Client: What surface does this nanobody cover on its target, a glucose-6-phosphate isomerase from Eubacteriales?

The target sequence is: MRIVFDDIKESLAPNFKGGEKSFASRAYSDGKNKMMKGRLVPGASIGLHRHEGNCEMIYVLEGSGKMLYDGGEERLSAGDFHYCPEGHEHSFINDGDRDLVFIAVVPAQ

The starting nanobody is: QVQLQESGGGLVQAGGSLRLSCAASGTTLSKNVNGWYRQAPGKERELVAGIFSDGITVYADSVKGRFTISRDNAKNTVYLQMNSLKPEDTAVYYCAVYIKLGSRPYDSKKYWGQGTQVTVSS

Here is the predicted structure of the unmutated complex.
């Protein structure tokens, strides 16, 4: 099936997972997988969380940011891929001056 | 040799406060991510607060607004101020530093302190 994120209304989640500002997303979920195009404005973040019963895969389309992953720092920019396996924890932070835009998939495990 | 020494744990009533300290030697805390982890009986160790080299902080949702991580670079020490404590916060608290060991992706090591017990009575 084809998913056109531009046909999905963007939803704003303030302080998502305890993060800063809001997480904007366009998402499709079939109950097993969540697929989304996400956006963090400068200074916004997805708060620190652990994946239980799922994992997360993130591909950065535009901008850059930092990831706290299992207590370590990773820098992500356009073209980079981040994988958070089940049982691991991360937080995604836009510390830049442009929108951070990415694709994320959250499959059940 | 990297060494981390936690202090400041103890027994406290619900609603009370504690301040944990972690003094480091053999590494410069301000150049690395520092974290406070906790482990409750029968549970996995979890990160509750982290601080980046640039001073940006992150918190677990369960402690945000109650706990504050900070670092004194001159003393090479990281702190956790814990306010409005709940029985659910009862755990051994560990200081950690995350150090890259080489140029390979994800090639890194976490160094742990010995832990300090925090017990919150109802």
């Amino acid at each position: 099936m084809r998913i056109v994120f531009d046909d999905i209304k963007e939803s704003l989640a303030p302080n998502f997972k305890g993060g800063e500002k809001s997480f904007a997303s366009r998402a499709y979920s079939d109950g097993k997988n969540k697929m989304m195009k996400g956006r963090l404005v400068p200074g916004a973040s997805i708060g620190l969380h652990r994946h239980e019963g799922n994992c997360e895969m993130i591909y950065v389309l535009e901008g850059s940011g930092k990831m706290l992953y299992d207590g370590g720092e990773e820098r992500l920019s356009a073209g980079d891929f981040h994988y958070c396996p089940e049982g691991h924890e991360h937080s995604f932070i836009n510390d830049g001056d442009r929108d951070l835009v990415f694709i994320a998939v959250v499959p059940a495990q | 040799q990297v060494q981390l020494q936690e202090s400041g744990g103890g027994l406290v009533q619900a609603g009370g406060s504690l301040r944990l300290s972690c003094a480091a030697s053999g590494t410069t805390l301000s150049k690395n991510v520092n974290g406070w982890y906790r482990q409750a009986p029968g549970k996995e160790r979890e990160l509750v607060a982290g601080i980046f080299s640039d001073g940006i902080t992150v918190y677990a949702d369960s402690v945000k607004g109650r706990f504050t991580i900070s670092r004194d670079n001159a003393k090479n020490t990281v702190y956790l101020q814990m306010n409005s404590l709940k029985p659910e916060d009862t755990a051994v608290y560990y200081c950690a530093v995350y150090i890259k060991l080489g140029s390979r992706p994800y090639d890194s090591k976490k160094y742990w302190g010995q832990g300090t017990q925090v017990t919150v009575s109802s």

Consultant: It covers several strands and their adjoining loops, where exposed hydrophobic side chains lie among glycines and charged residues. Every structure and binding outcome here is a computed prediction, with no measurement behind it.

Numbering runs sequentially along each chain, without an antibody scheme. In the binder's CDR2, Phe52 lies against target Lys66, Leu68, Glu73 and Ile93, Val58 meets target Ile93, and Asp54 forms a salt bridge with target Lys66. CDR1 touches target Glu73, while CDR3 covers target Asp70 to Gly72. The framework reaches target Leu48, Leu68 and the loop from Lys17 to Glu20.

Client: Take that as the reference, to be replaced whenever a mutant beats it. What are proline in place of Val58, phenylalanine in place of Tyr98 and phenylalanine in place of Tyr106 together likely to do to binding?

Consultant: Likely diminish it greatly. In the reference, Val58 rests on target Ile93, and Tyr98 in CDR3 on target Gly71 and Gly72, while Tyr106 has no consistent partner. The mutant has no reliable bound arrangement. Proline may distort the CDR2 backbone, but the swaps cannot be judged separately.

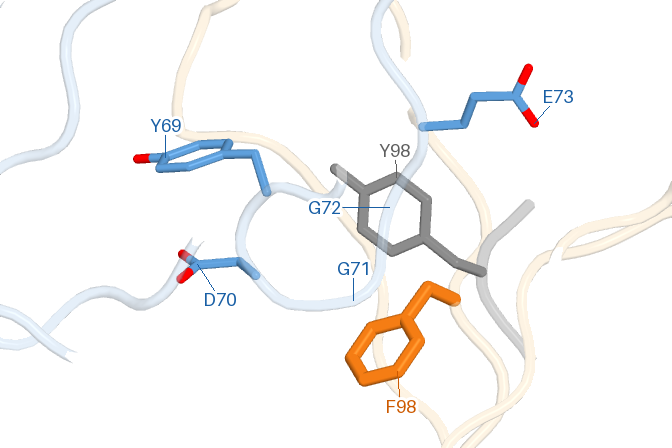
Phenylalanine in place of Tyr98, with the old side chain gray, the new one orange and target Tyr69 to Glu73 blue. In every panel, a dashed line is a polar contact in that particular model; the text goes by what most predictions agree on, which may be fewer bonds.

Client: Does isoleucine in place of Phe52 reduce how well the binder holds onto the target?

Consultant: Yes, the predicted hold is sharply reduced. The ring spans target Lys66, Leu68, Glu73 and Ile93, whereas with isoleucine the binder cannot be placed with confidence. Being hydrophobic is apparently not enough, and a branch so near the backbone may fit poorly.

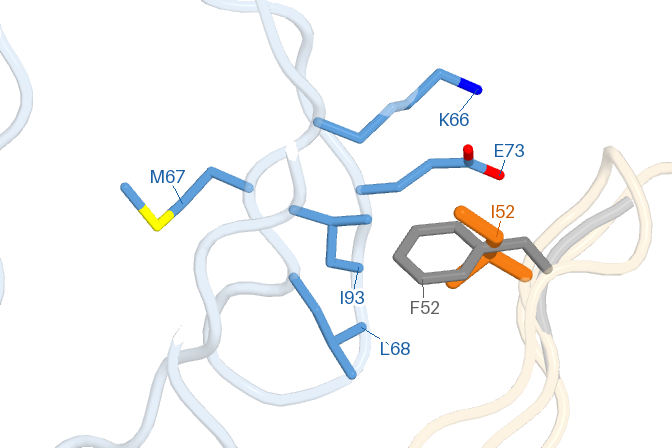
Isoleucine in place of Phe52, beside target Lys66, Leu68, Glu73 and Ile93.

Client: What's the predicted effect of alanine in place of Val58 on binding?

Consultant: Positive, and this mutant becomes the reference. Valine presses on target Ile93, while alanine only grazes target Leu68, Ser91 and Ile93. Elsewhere, binder Ile56 now meets target Ile93, binder Glu44 meets target Arg50, and binder Tyr59 gains a hydrogen bond from its backbone to that of target Leu48. The smaller side chain probably lets its neighbours settle closer.

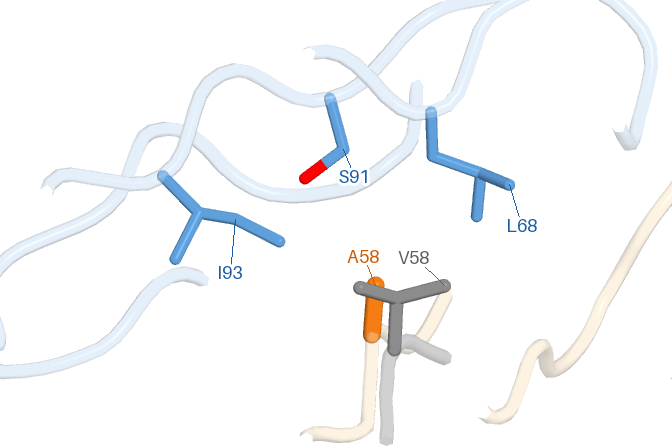
Alanine in place of Val58, beside target Leu68, Ser91 and Ile93.

Client: Would you expect histidine in place of Tyr98 to destabilise the complex?

Consultant: No, the complex is likely stabilised, so His98 joins Ala58 in the reference. Both rings lie on target Gly71 and Gly72, so the contacts do not explain the gain. Glycines leave their backbone exposed, and a smaller polar ring may suit that surface better.

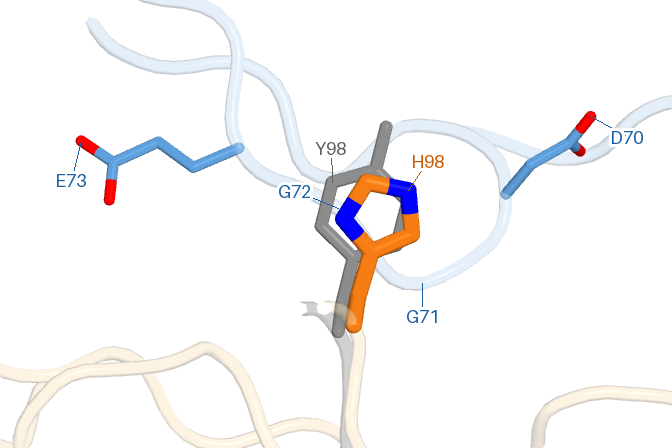
Histidine in place of Tyr98, beside target Asp70 to Glu73.

Client: What's glycine in place of Ala58 likely to do to binding?

Consultant: Likely diminish it severely. Alanine's methyl only brushes target Leu68, Ser91 and Ile93, yet without it no convincing complex emerges. Glycine may make the backbone too flexible or leave a gap, which suggests a limit to shrinking this position.

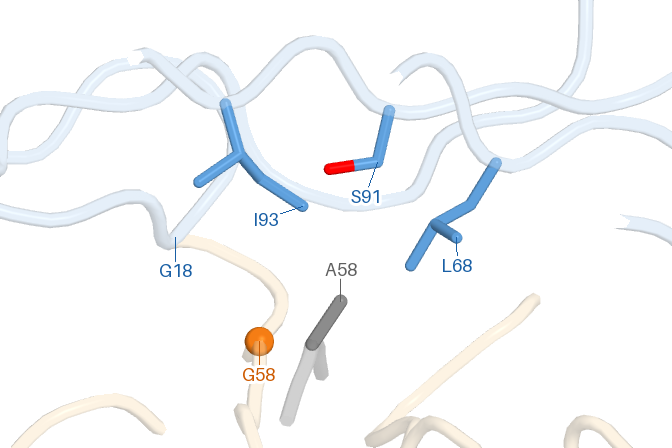
Glycine in place of Ala58, with target Gly18, Leu68, Ser91 and Ile93.

Client: Do leucine in place of Phe52, glutamate in place of Asp54 and arginine in place of Tyr59 together loosen the binder's hold?

Consultant: Yes, the modelled hold is much reduced. Leu52 keeps target Lys66, Leu68 and Glu73 but loses Ile93, and binder Leu47 leaves target Leu68. Glu54 still bridges to target Lys66, but now sits near the negative charge of target Glu73 as well as Asp95. Arg59 pairs with target Glu20, while the backbone bond to target Leu48 disappears.

New contacts from binder Ser53, Ile56 and Asp61 to target Glu73, Asp95 and Gly18, respectively, do not compensate. Repulsion and the lost backbone bond are plausible causes, though neither is isolated.

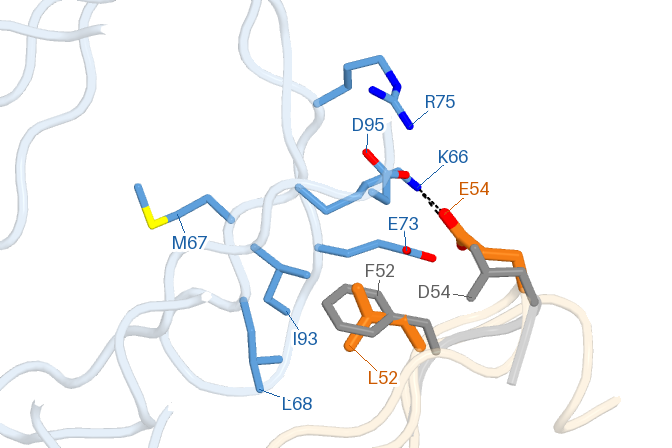
Leucine in place of Phe52 and glutamate in place of Asp54, near target Lys66, Leu68, Glu73, Ile93 and Asp95.

Client: What's the expected effect of valine in place of Ala58?

Consultant: Negative. The restored valine leans on target Leu68, but binder Ile56 loses target Ile93, binder Tyr59 loses its bond to target Leu48, and binder Asp61 leaves target Gly18. With either tyrosine or histidine at 98, valine seems to prop the surfaces apart.

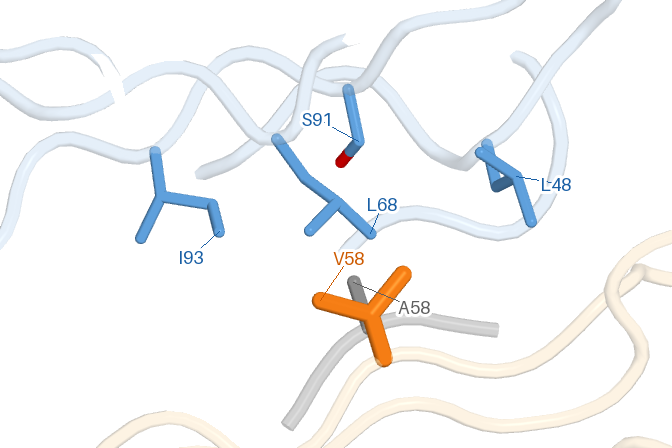
Valine in place of Ala58, with target Leu48, Leu68, Ser91 and Ile93.

Client: Would you expect lysine in place of Phe52, tryptophan in place of Asp54 and glutamate in place of Ile56 to destabilise the complex?

Consultant: Yes, it is likely destabilised badly, with no dependable binding position. Charges replace the CDR2 side chains that cover target Leu68 and Ile93, and tryptophan cannot form the salt bridge to target Lys66. Any of these could contribute.

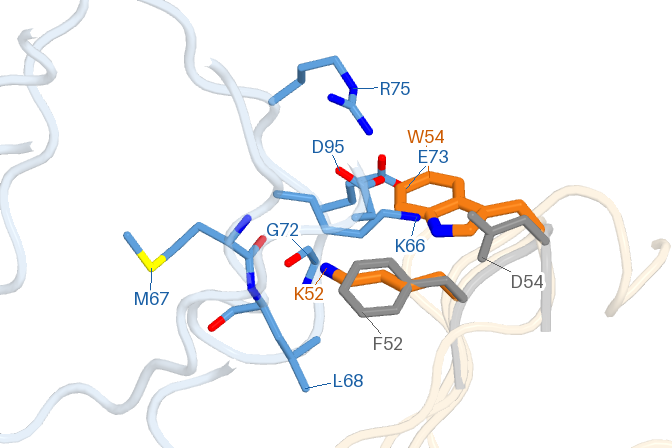
Lysine in place of Phe52 and tryptophan in place of Asp54, laid onto the reference's pose near target Lys66, Leu68, Glu73 and Asp95.

Client: What's threonine in place of Ser53 likely to do to binding?

Consultant: Likely diminish it. This CDR2 serine has no lasting contact, while threonine just reaches target Glu73, and binder Phe52 adds target Met67. Those small additions do not account for the decline.

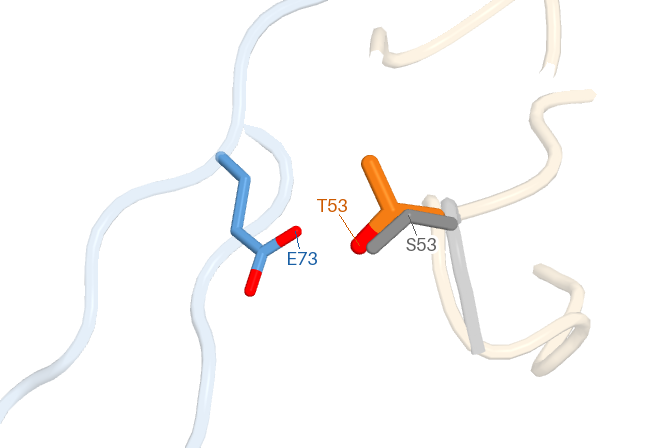
Threonine in place of Ser53, beside target Glu73.

Client: Does histidine in place of Ile56 weaken the hold on the target?

Consultant: Yes, the predicted hold is far weaker. Isoleucine lies against target Ile93, a good hydrophobic match. Histidine lies against target Asp95 instead, and binder Phe52 again picks up target Met67. Giving up the nonpolar pairing is the probable cost.

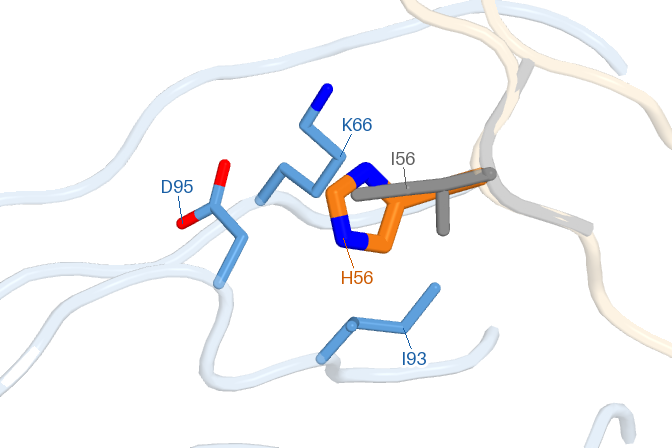
Histidine in place of Ile56, near target Lys66, Ile93 and Asp95.

Client: What's the computed effect of tyrosine in place of Phe52?

Consultant: Negative, and strongly so. Only a hydroxyl is added, yet the binder finds no trustworthy placement. Where phenylalanine meets target Leu68 and Ile93, that hydroxyl may lack room or a hydrogen-bonding partner.

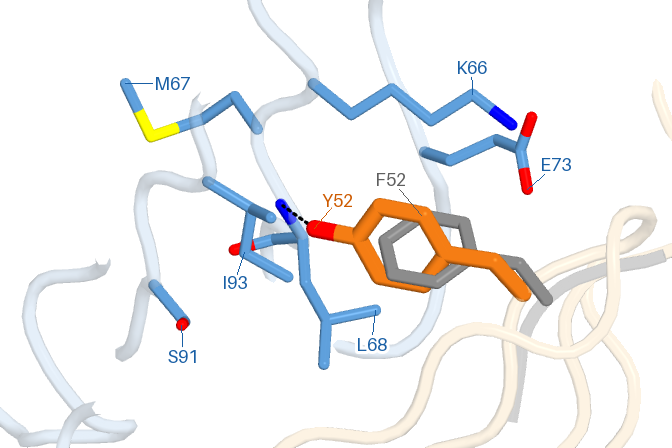
Tyrosine in place of Phe52, near target Lys66, Leu68, Glu73, Ser91 and Ile93.

Client: Would you expect glycine in place of Ser30, leucine in place of Phe52 and threonine in place of Ser53 to destabilise the complex?

Consultant: No, it is likely stabilised, and all three swaps enter the reference. Position 30 in CDR1 has no steady contact before or after. Leu52 covers target Lys66, Leu68 and Glu73 without reaching Ile93, and binder Leu47 loses target Leu68. Thr53 now nestles against target Glu73 and hydrogen-bonds to it through both side chain and backbone.

Threonine alone is unfavorable, so context matters. Perhaps the smaller leucine lets it approach, although a contribution from Gly30 cannot be excluded.

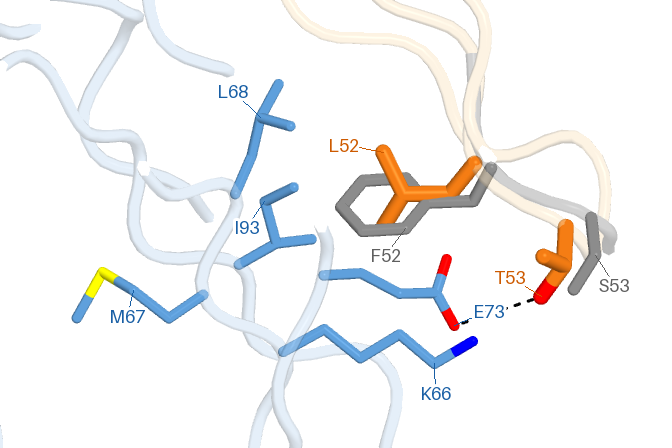
Leucine in place of Phe52 and threonine in place of Ser53, near target Lys66, Leu68, Glu73 and Ile93.

Client: What's phenylalanine in place of Asp54 likely to do to binding?

Consultant: Likely diminish it greatly. The salt bridge to target Lys66 gives way to a glancing touch, and binder Val33 loses target Gly71. That charge pair seems worth more than any relief from repulsion by nearby target Asp95.

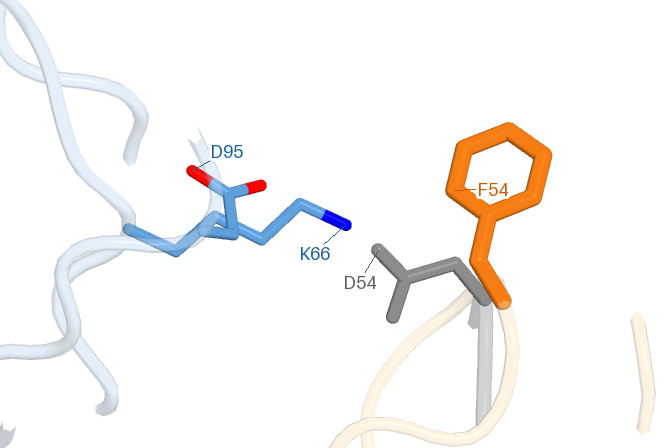
Phenylalanine in place of Asp54, beside target Lys66 and Asp95.

Client: Does proline in place of Ser103 reduce the binder's hold?

Consultant: No, the predicted hold is about the same, and the reference keeps serine. Neither residue at this CDR3 position consistently meets the target, which may be why the swap is tolerated.

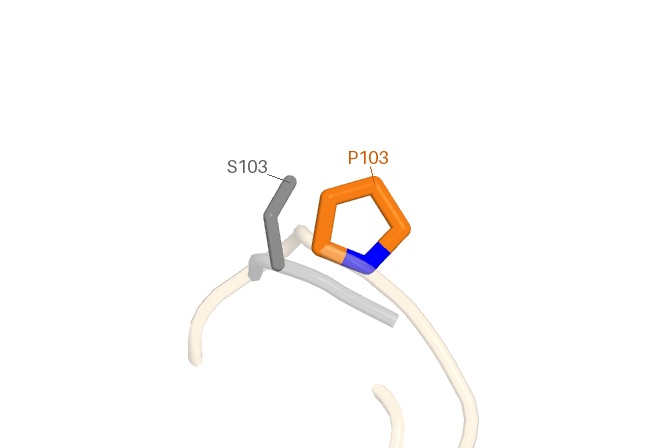
Proline in place of Ser103, with no target residue near enough to draw.

Client: What's the predicted effect of leucine in place of Ala58, tyrosine in place of Pro105 and proline in place of Lys110?

Consultant: Negative, by a wide margin, with no credible complex to inspect. Leucine may crowd the narrow space by target Leu68, Ser91 and Ile93. In CDR3, Pro105 only skims target Glu74, but Lys110 donates a hydrogen bond to the backbone of target Asp70, which proline cannot do. The blame cannot be divided among them.

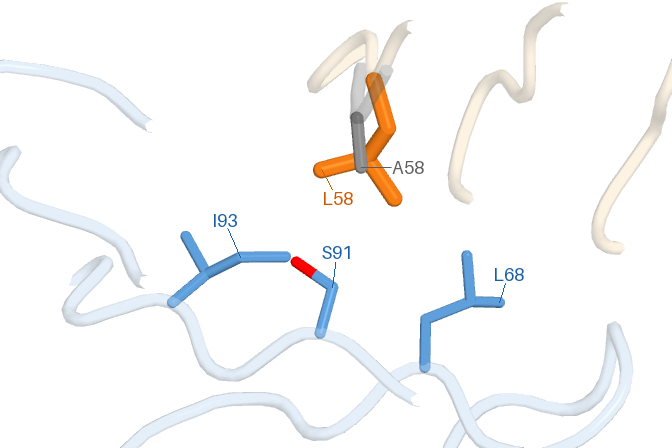
Leucine in place of Ala58, beside target Leu68, Ser91 and Ile93.

Client: Would you expect proline in place of Thr53, alanine in place of Tyr59 and tyrosine in place of His98 to destabilise the complex?

Consultant: Yes, it is likely much less stable, and the binder's position becomes uncertain. Proline lacks the hydroxyl and backbone NH that threonine can offer target Glu73. Tyrosine is already the poorer option over target Gly71 and Gly72. Alanine could in principle keep the backbone bond to target Leu48, so its share is unclear.

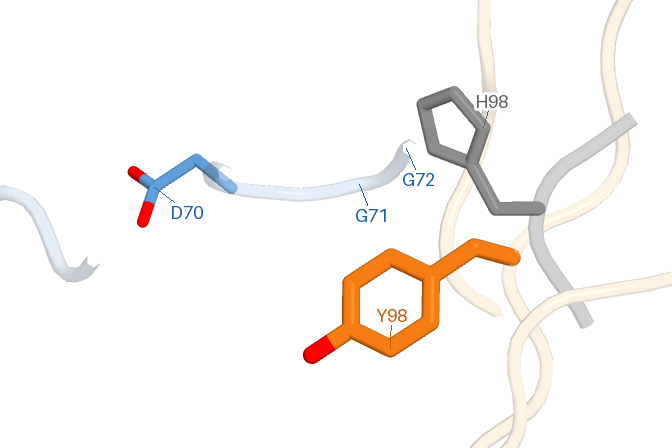
Tyrosine in place of His98, beside target Asp70, Gly71 and Gly72.

Client: What are isoleucine in place of Thr28, arginine in place of Lys100 and serine in place of Tyr106 likely to do to binding?

Consultant: Likely next to nothing, so the reference stands. Position 28 in CDR1 and position 106 in CDR3 have no regular partner either way. Lys100 has none either, and arginine there merely brushes target Glu73.

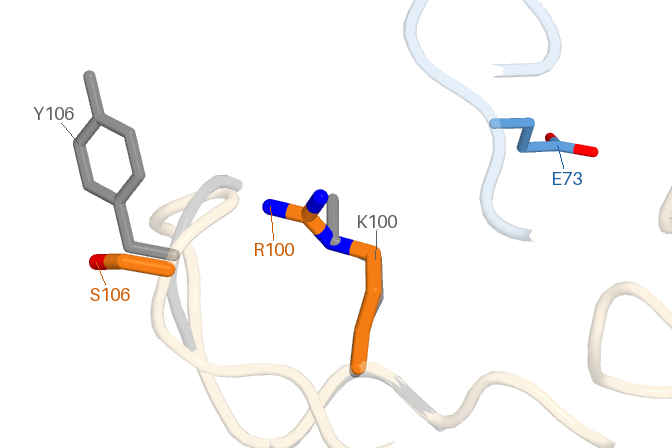
Arginine in place of Lys100 and serine in place of Tyr106, with target Glu73.

Client: Which design comes out best overall?

Consultant: The one carrying Gly30, Leu52, Thr53, Ala58 and His98. It is predicted to bind far better than the start, and its interface is modelled with confidence.

Its sequence is: QVQLQESGGGLVQAGGSLRLSCAASGTTLGKNVNGWYRQAPGKERELVAGILTDGITAYADSVKGRFTISRDNAKNTVYLQMNSLKPEDTAVYYCAVHIKLGSRPYDSKKYWGQGTQVTVSS

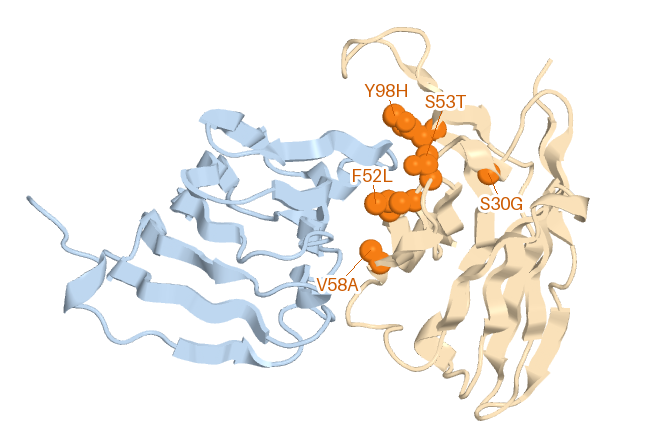
The whole final complex, with the target pale blue, the binder pale orange and side chains that differ from the start as orange spheres.

Client: So what does this target want from a binder?

Consultant: The predictions favor a closely fitted CDR2. Position 58 does best with alanine, which seems to leave room for binder Ile56 on target Ile93 and for the backbone bond between binder Tyr59 and target Leu48. Position 52 needs a suitably shaped hydrophobe over target Leu68: phenylalanine serves, and leucine does better when accompanied by Gly30 and by Thr53, which bonds to target Glu73. Aspartate at 54 answers the charge of target Lys66.

Beyond CDR2, they favor histidine over tyrosine at 98, against target Gly71 and Gly72. The best design also keeps binder Lys110 on the backbone of target Asp70, and framework Asp61 and Lys64 on the target loop from Lys17 to Glu20.

They argue against glycine or valine at 58, isoleucine or tyrosine at 52, histidine at 56, phenylalanine at 54, and threonine at 53 on its own. Swaps at 28, 100, 103 and 106, which have little or no contact, bring no predicted gain in the forms tried.